# Editing a minibinder against an organic solvent tolerance-like protein

The target was an organic solvent tolerance-like N-terminal domain-containing protein from Oxalobacteraceae.

Target sequence: MRFLLAALALTLPMLASAERADRFQKTVISYDGDMHYDTVKGVSKFSDHVEASKGSLLISSDYLTAAQSPEGDYLYTVTSLKDNVAKFKQKQDSANDKWVNGEGKSIAYREKDDLLTIDDNAKVRIIENGNVTGEATGAKITYDAKTEQIVVKSASDTTGSGKKVRSMLILMPKPAPLKK

Starting binder sequence: MRNHKRLSITKKLPKSISADALARELLRMIAKILEMIVQQFGGGWEIENVNVEAEDDGDDRIYTVYVDFKRRPQ

Structure prediction before any mutation:
């Protein structure tokens, strides 16, 4: 019943007042596996189907580490194991149904800066009204949730073959309007 | 849903701690783990094992409390 109650909460007027920034919402971490809390280092670790939610921001992975800075802000680092990927999605405040989805081998969310960093085989998609309207890939992608800006970085070739790993941007064409 | 879970807490305490204070701190760590299993996963969990490990760190000792839980059959 928890998922049914969460779905009802998502339909409440709270979504209609969506000008509240996700970074100020509480973080809820759900997991199926084990948990470890190190009070000396200020670090918590969670395993097995880990999901972290903070307002509309949802991060999912196999493993999550939450590290608290001396100032009290958290750095959340999530990783995939083997062939899985770490993922996030977040609604953008600037539009009525615009979402950013990201994935890669690891994702870091730095609460202080409201900044998401995707490392290793990074991919980001923009979804508007249920349709993918843009996609970017690269070695590393950063998403600044405050400004809704995406930066894509290429990696140097590390294989020894001399080939460069290139970044890609795909823009979807606007559908042609239908005549009345 | 998983039927077994392990929750653990690591804390550093001075080696000069009294036996009474140490016992209270270890019990406080266990109590925190019991609070967390209920808050995060609800009721219906039985304690399967409690383990305490210690490692020296200069004038301090680092303790880790592990609690293994098994879901009670419905």
């Amino acid at each position: 019943m928890r998922f049914l109650l969460a779905a009802l909460a998502l339909t409440l007027p709270m979504l209609a007042s969506a000008e509240r920034a996700d970074r100020f919402q509480k973080t809820v971490i759900s997991y199926d596996g084990d948990m470890h809390y190190d009070t000396v280092k200020g670090v918590s670790k969670f395993s097995d189907h880990v999901e972290a939610s903070k307002g509309s921001l949802l991060i999912s992975s196999d493993y999550l580490t939450a590290a608290q800075s001396p100032e009290g802000d958290y750095l959340y680092t999530v990783t995939s194991l083997k062939d899985n990927v770490a993922k996030f999605k977040q609604k953008q405040d600037s539009a009525n149904d615009k979402w950013v989805n990201g994935e890669g081998k690891s994702i870091a969310y730095r609460e202080k800066d409201d900044l998401l960093t995707i490392d290793d085989n990074a991919k980001v998609r923009i979804i508007e009204n249920g349709n993918v309207t843009g996609e970017a890939t690269g070695a590393k992608i950063t998403y600044d949730a405050k400004t809704e800006q995406i930066v894509v970085k290429s990696a140097s070739d590390t294989t020894g073959s001399g080939k460069k790993v290139r970044s890609m941007l795909i823009l979807m064409p606007k559908p042609a309007p239908l005549k009345k | 849903m998983r039927n077994h879970k392990r929750l653990s807490i690591t804390k550093k305490l001075p080696k000069s701690i009294s036996a009474d204070a140490l016992a209270r701190e270890l019990l406080r760590m266990i109590a925190k783990i019991l609070e967390m299993i209920v808050q995060q996963f609800g009721g219906g969990w039985e304690i399967e094992n409690v383990n305490v490990e210690a490692e020296d760190d200069g004038d301090d000792r680092i303790y880790t409390v592990y609690v293994d839980f098994k879901r009670r059959p419905q």

All structures and effects on binding were predicted by a computer model, and none was measured.

Trial 1. The binder received lysine in place of Arg2 and alanine in place of Ile37, a pair predicted to impair binding. Arg2, in a loop, had rested against the target's Asp32 and Gly33 and formed a salt bridge with Asp48, while Ile37, in the helix, had no consistent target contact. The model could not place the variant reliably. Lysine may have bridged less well, or alanine may have loosened the fold. The starting design remained the parent sequence.

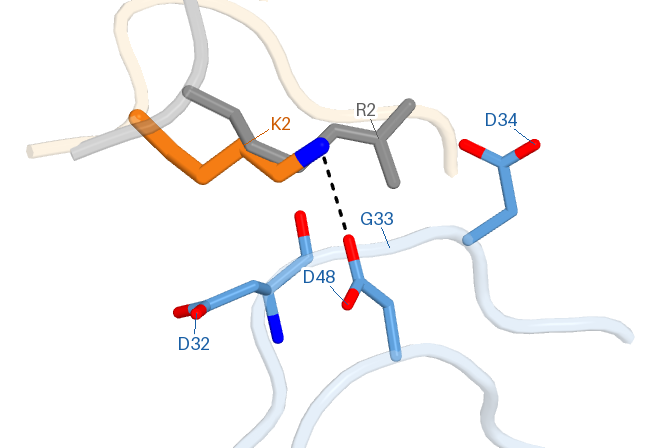
Lysine in place of binder Arg2 near the target's Asp32, Gly33, Asp34 and Asp48, with the old side chain gray, the new one orange and target residues blue. These views use one predicted model apiece and draw its polar contacts as dashes; the discussion ignores those that don't recur across predictions.

Trial 2. Phenylalanine in place of Leu7, on the binder's first strand, was predicted to improve binding greatly. Leucine had packed against the target's Met35, and the ring reached both Met35 and Tyr31. That broader nonpolar contact apparently outweighed the loss of hydrogen bonds from binder Ser8 to the target's Met35 backbone and from binder Thr10 to its His36. Phe7 joined the parent sequence.

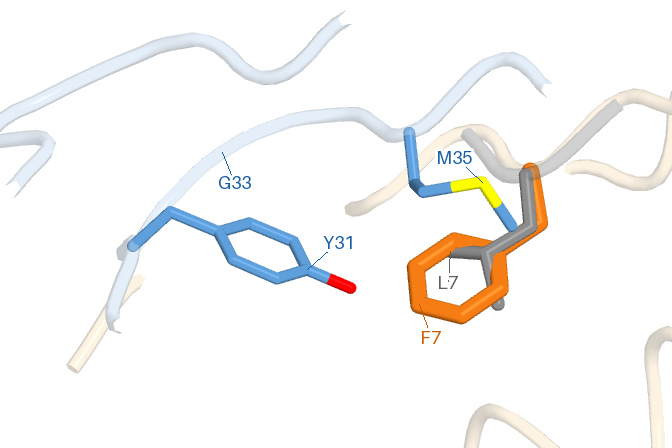
Phenylalanine in place of binder Leu7 beside the target's Tyr31, Gly33 and Met35, with the old binder overlaid on the new pose.

Trial 3. With leucine in place of Ile9, on the same strand, the binder was far less likely to bind, by the model. Isoleucine had only grazed the target's Tyr37 and Thr39, yet the variant had no dependable pose. Such faint contacts did not explain so large an effect, and the edit was dropped.

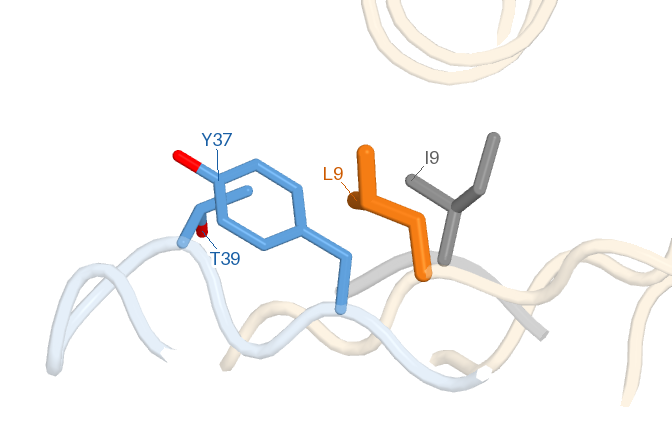
Leucine in place of binder Ile9 near the target's Tyr37 and Thr39.

Trial 4. Alanine in place of binder Thr10 was predicted to be harmless, though no real gain. Like threonine, it made backbone hydrogen bonds to the target's Tyr37 and Thr39 and lay against Asp38. Elsewhere, binder Ile62 came to touch the target's Val40. This strand position seemed to work mainly through its backbone, and the parent sequence kept threonine.

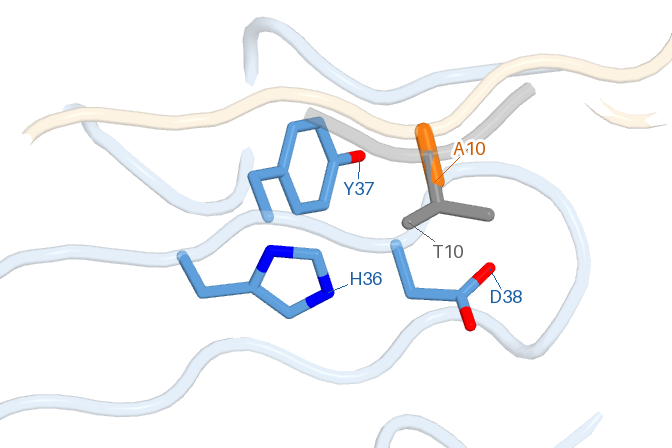
Alanine in place of binder Thr10 beside the target's His36, Tyr37 and Asp38.

Trial 5. A binder with phenylalanine in place of both Ile9 and Gln40 underperformed badly in silico. Ile9 had only brushed the target's Tyr37 and Thr39, but Gln40, on the helix, had packed against Tyr31 and hydrogen-bonded to it. No trustworthy pose emerged. A phenylalanine side chain cannot make that bond, and either ring might have crowded its neighbors, so the cause stayed open. Neither edit was kept.

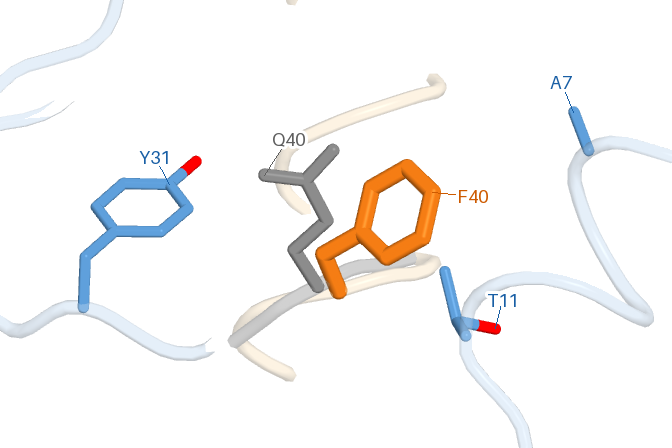
Phenylalanine in place of binder Gln40 near the target's Ala7, Thr11 and Tyr31, with the variant overlaid on the earlier pose.

Trial 6. Tyrosine in place of Phe41, on the binder's helix, was predicted to be very harmful. Phenylalanine had packed against the target's Tyr31, and with tyrosine the model found no convincing arrangement. The two differ only by a hydroxyl, which may have lacked room or a hydrogen-bonding partner. Phe41 stayed.

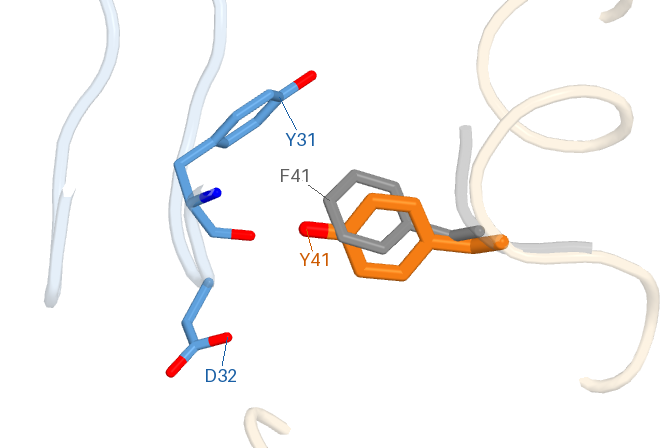
Tyrosine in place of binder Phe41 near the target's Tyr31 and Asp32, with the variant overlaid on the earlier pose.

Trial 7. Leucine in place of binder Phe7, together with isoleucine in place of Leu34, was predicted to impair binding severely. Phe7 had covered the target's Tyr31 and Met35, whereas Leu34, in the helix, made no lasting target contact. The variant's pose was uncertain. Given trial 2, losing the ring was the likelier cause, although a contribution from Ile34 could not be excluded. Both edits were discarded.

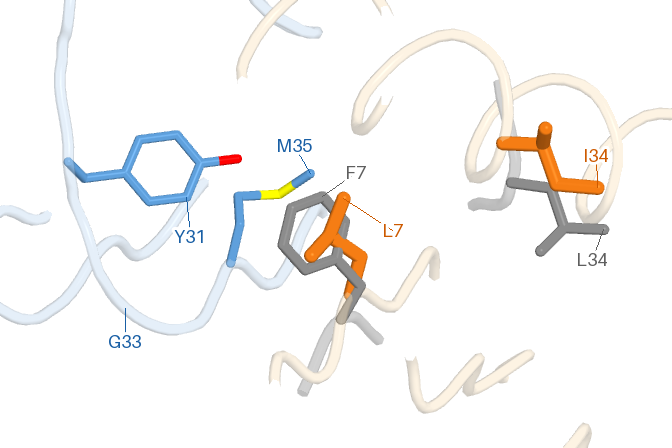
Leucine in place of binder Phe7 and isoleucine in place of Leu34, with the target's Tyr31, Gly33 and Met35.

Trial 8. By the model, valine in place of Gln40 made the binder much less likely to bind. Glutamine had both touched and hydrogen-bonded to the target's Tyr31, and no reliable pose was found without it. Valine has no polar side-chain group, and its branching near the backbone suits helices poorly. Either could have mattered, and the parent sequence was unchanged.

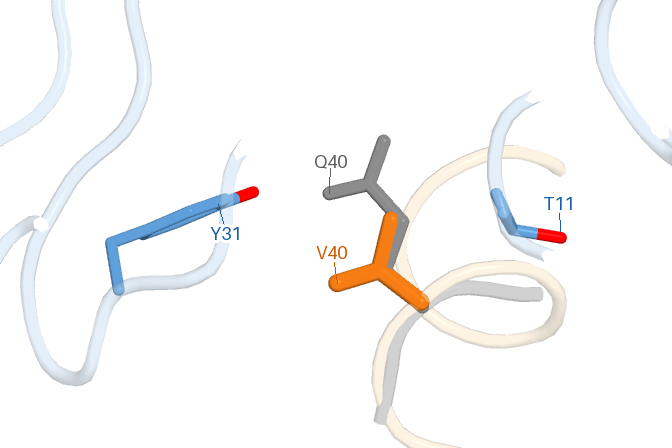
Valine in place of binder Gln40 near the target's Thr11 and Tyr31, with the variant overlaid on the earlier pose.

Trial 9. Asparagine in place of Lys5, early in the binder's first strand, was predicted to be strongly harmful. Lysine had donated a hydrogen bond to the backbone of the target's Asp32, and the variant could not be positioned with any certainty. Shorter and uncharged, asparagine perhaps fell short of that backbone, and it offered no charge to complement the nearby aspartates. Lys5 was retained.

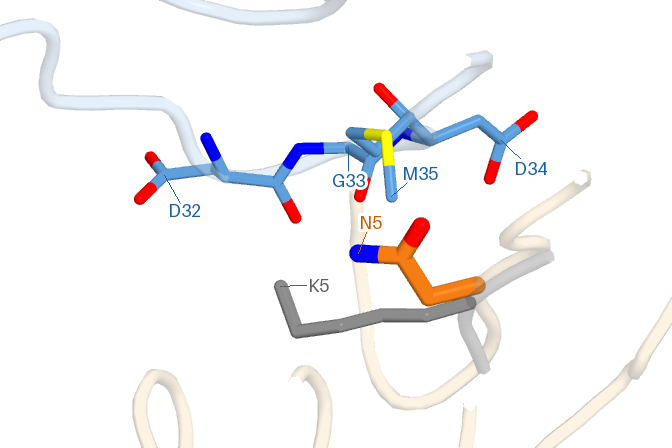
Asparagine in place of binder Lys5 near the target's Asp32, Gly33, Asp34 and Met35, with the variant overlaid on the earlier pose.

Trial 10. With glycine in place of Ser8 and serine in place of Gln40, the binder outperformed the parent sequence in silico. Gly8 kept the backbone pairing with the target's Met35 and Tyr37. It gave up serine's hydrogen bond to His36, but binder Thr10 bonded to that histidine instead. Ser40, like glutamine, touched and hydrogen-bonded to the target's Tyr31, which suggested that a polar side chain mattered more there than a long one. Neither edit could be credited alone, and both were carried forward.

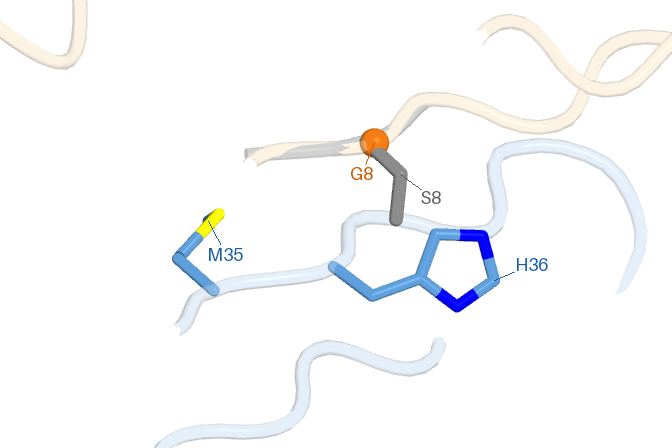
Glycine in place of binder Ser8 beside the target's Met35 and His36.

Trial 11. Tyrosine in place of Phe7 and phenylalanine in place of Tyr66 were together predicted to impair binding sharply. Binder Tyr7 still packed against the target's Tyr31 and Met35, and added a hydrogen bond to Tyr31. Position 66, on the binder's third strand, lost its faint contact with the target's His36. These small shifts did not account for the drop, although burying one hydroxyl or removing the other might have been costly. The pair was rejected.

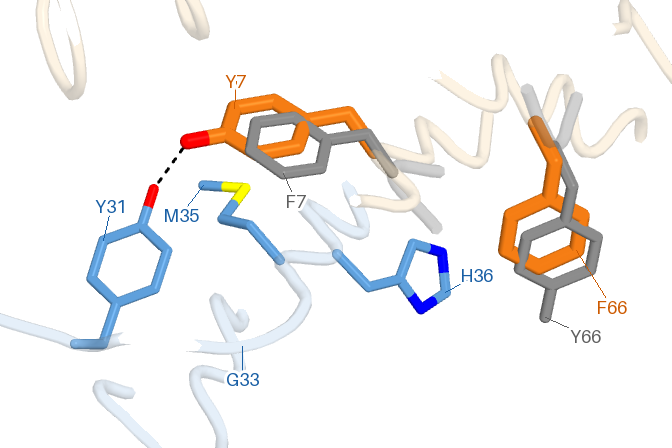
Tyrosine in place of binder Phe7 and phenylalanine in place of Tyr66, with the target's Tyr31, Gly33, Met35 and His36.

Trial 12. Proline in place of Lys12, further along the binder's first strand, underperformed in silico. It lay against the target's Val40 as lysine had, and binder Ile62 gained a contact there too, so the contacts offered no explanation. Proline's rigid ring may have strained the strand, or the positive charge may have been missed. The parent sequence kept lysine.

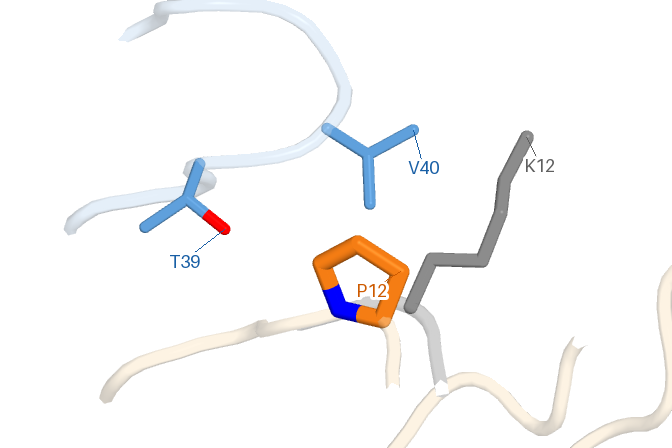
Proline in place of binder Lys12 beside the target's Thr39 and Val40.

Trial 13. Aspartate in place of binder Arg6 was predicted to be highly harmful. Arginine had used its backbone to hydrogen-bond with the target's Asp34 and Met35, and the variant had no credible pose. Aspartate could in principle make the same bonds, so a plausible cause was its negative charge beside Asp34, perhaps compounded by its poor fit in strands. Arg6 stayed.

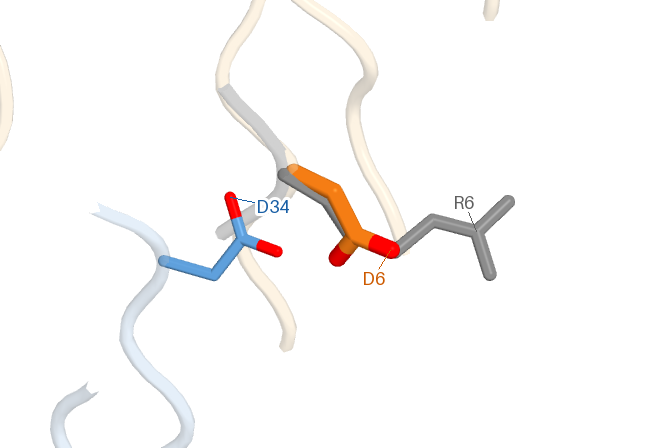
Aspartate in place of binder Arg6 near the target's Asp34, with the variant overlaid on the earlier pose.

Trial 14. Leucine in place of Ile9, combined with tryptophan in place of Lys32, was predicted to improve binding. Ile9 had only skimmed the target's His36, Tyr37 and Thr39, whereas Leu9 packed against Tyr37. Lys32 had made no regular target contact, but Trp32 reached from the helix to Met35 and Tyr37. Binder Ser40 stopped packing against the target's Tyr31 while keeping its hydrogen bond. Leucine alone had fared badly in trial 3, so it may have needed the tryptophan to complete a hydrophobic cluster, though positions 8 and 40 had also changed since then. Both edits entered the parent sequence.

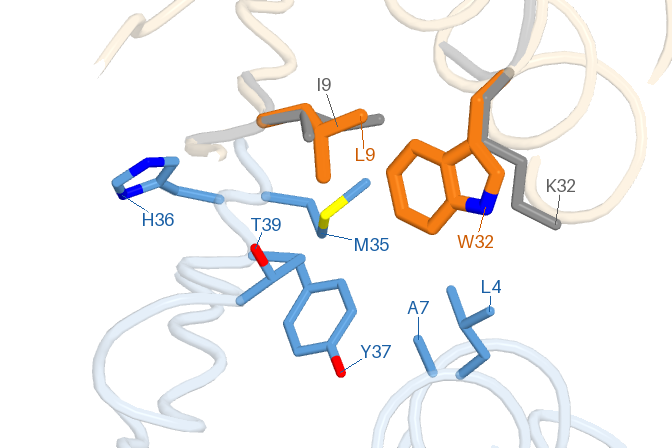
Leucine in place of binder Ile9 and tryptophan in place of Lys32 near the target's Leu4, Ala7, Met35, His36, Tyr37 and Thr39, with the old binder overlaid on the new pose.

Trial 15. Serine in place of Leu9 left the binder far less likely to bind, by the model. Packing against the target's Tyr37 gave way to a hydrogen bond with that residue's backbone, and binder Tyr66 settled against the target's His36. The new contacts apparently could not compensate for the lost nonpolar surface, so Leu9 remained.

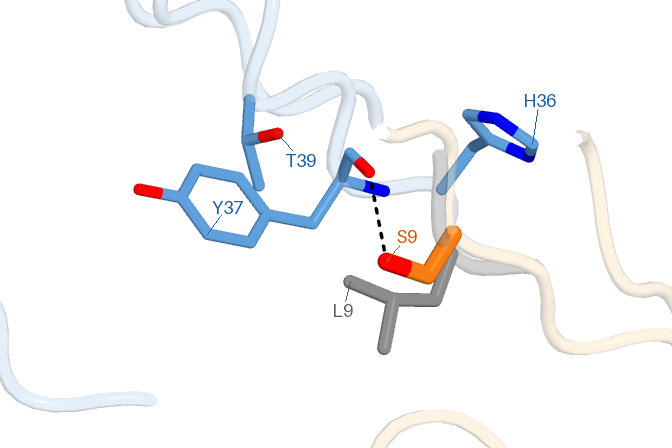
Serine in place of binder Leu9 beside the target's His36, Tyr37 and Thr39.

Trial 16. Serine in place of Gly8, with phenylalanine in place of Met36, was predicted to leave binding about the same. Ser8 kept the backbone pairing with the target's Met35 and Tyr37 and took back the His36 hydrogen bond from binder Thr10. On the helix, Phe36 preserved methionine's contact with the target's Met35 and added Phe46, while Ser40 again packed against the target's Tyr31. The edits may each have been neutral or may have offset one another, and neither was adopted.

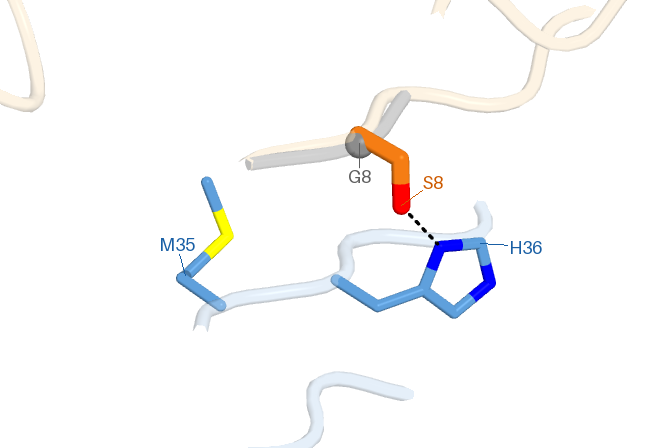
Serine in place of binder Gly8 beside the target's Met35 and His36.

The best design came from trial 14 and carried Phe7, Gly8, Leu9, Trp32 and Ser40. It had a confidently modelled interface and was predicted to bind far better than the starting design.

Final binder sequence: MRNHKRFGLTKKLPKSISADALARELLRMIAWILEMIVQSFGGGWEIENVNVEAEDDGDDRIYTVYVDFKRRPQ

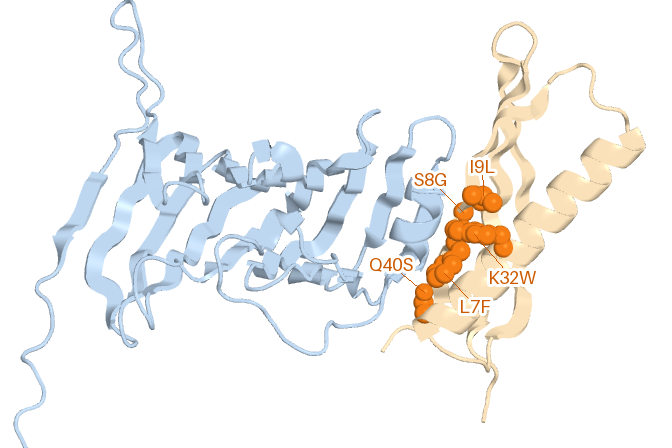
The final complex, with the target pale blue, the binder pale orange and side chains that differ from the start as orange spheres.

Overall, the predictions favored a binder strand that paired, through positions 6, 8 and 10, with the target's strand from Asp34 to Thr39. Small side chains served at 8 and 10, with either position able to bond to the target's His36. Near the target's acidic Asp32, Asp34 and Asp48, the model preferred long, positive side chains: Arg2, Lys5 and Arg6.

The predictions also favored nonpolar cover for the target's Tyr31, Met35 and Tyr37. That meant phenylalanine at binder positions 7 and 41, a hydrophobic residue at 36, and Leu9 together with Trp32. Position 40 did best with a polar side chain that could hydrogen-bond to the target's Tyr31.

The edits to avoid, by the model, were asparagine at binder position 5, aspartate at 6, serine at 9, proline at 12, valine at 40 and tyrosine at 41, along with leucine at 9 on its own. Tyrosine at 7 and phenylalanine at 9 or 40 were also suspect, though each was tried only alongside another edit.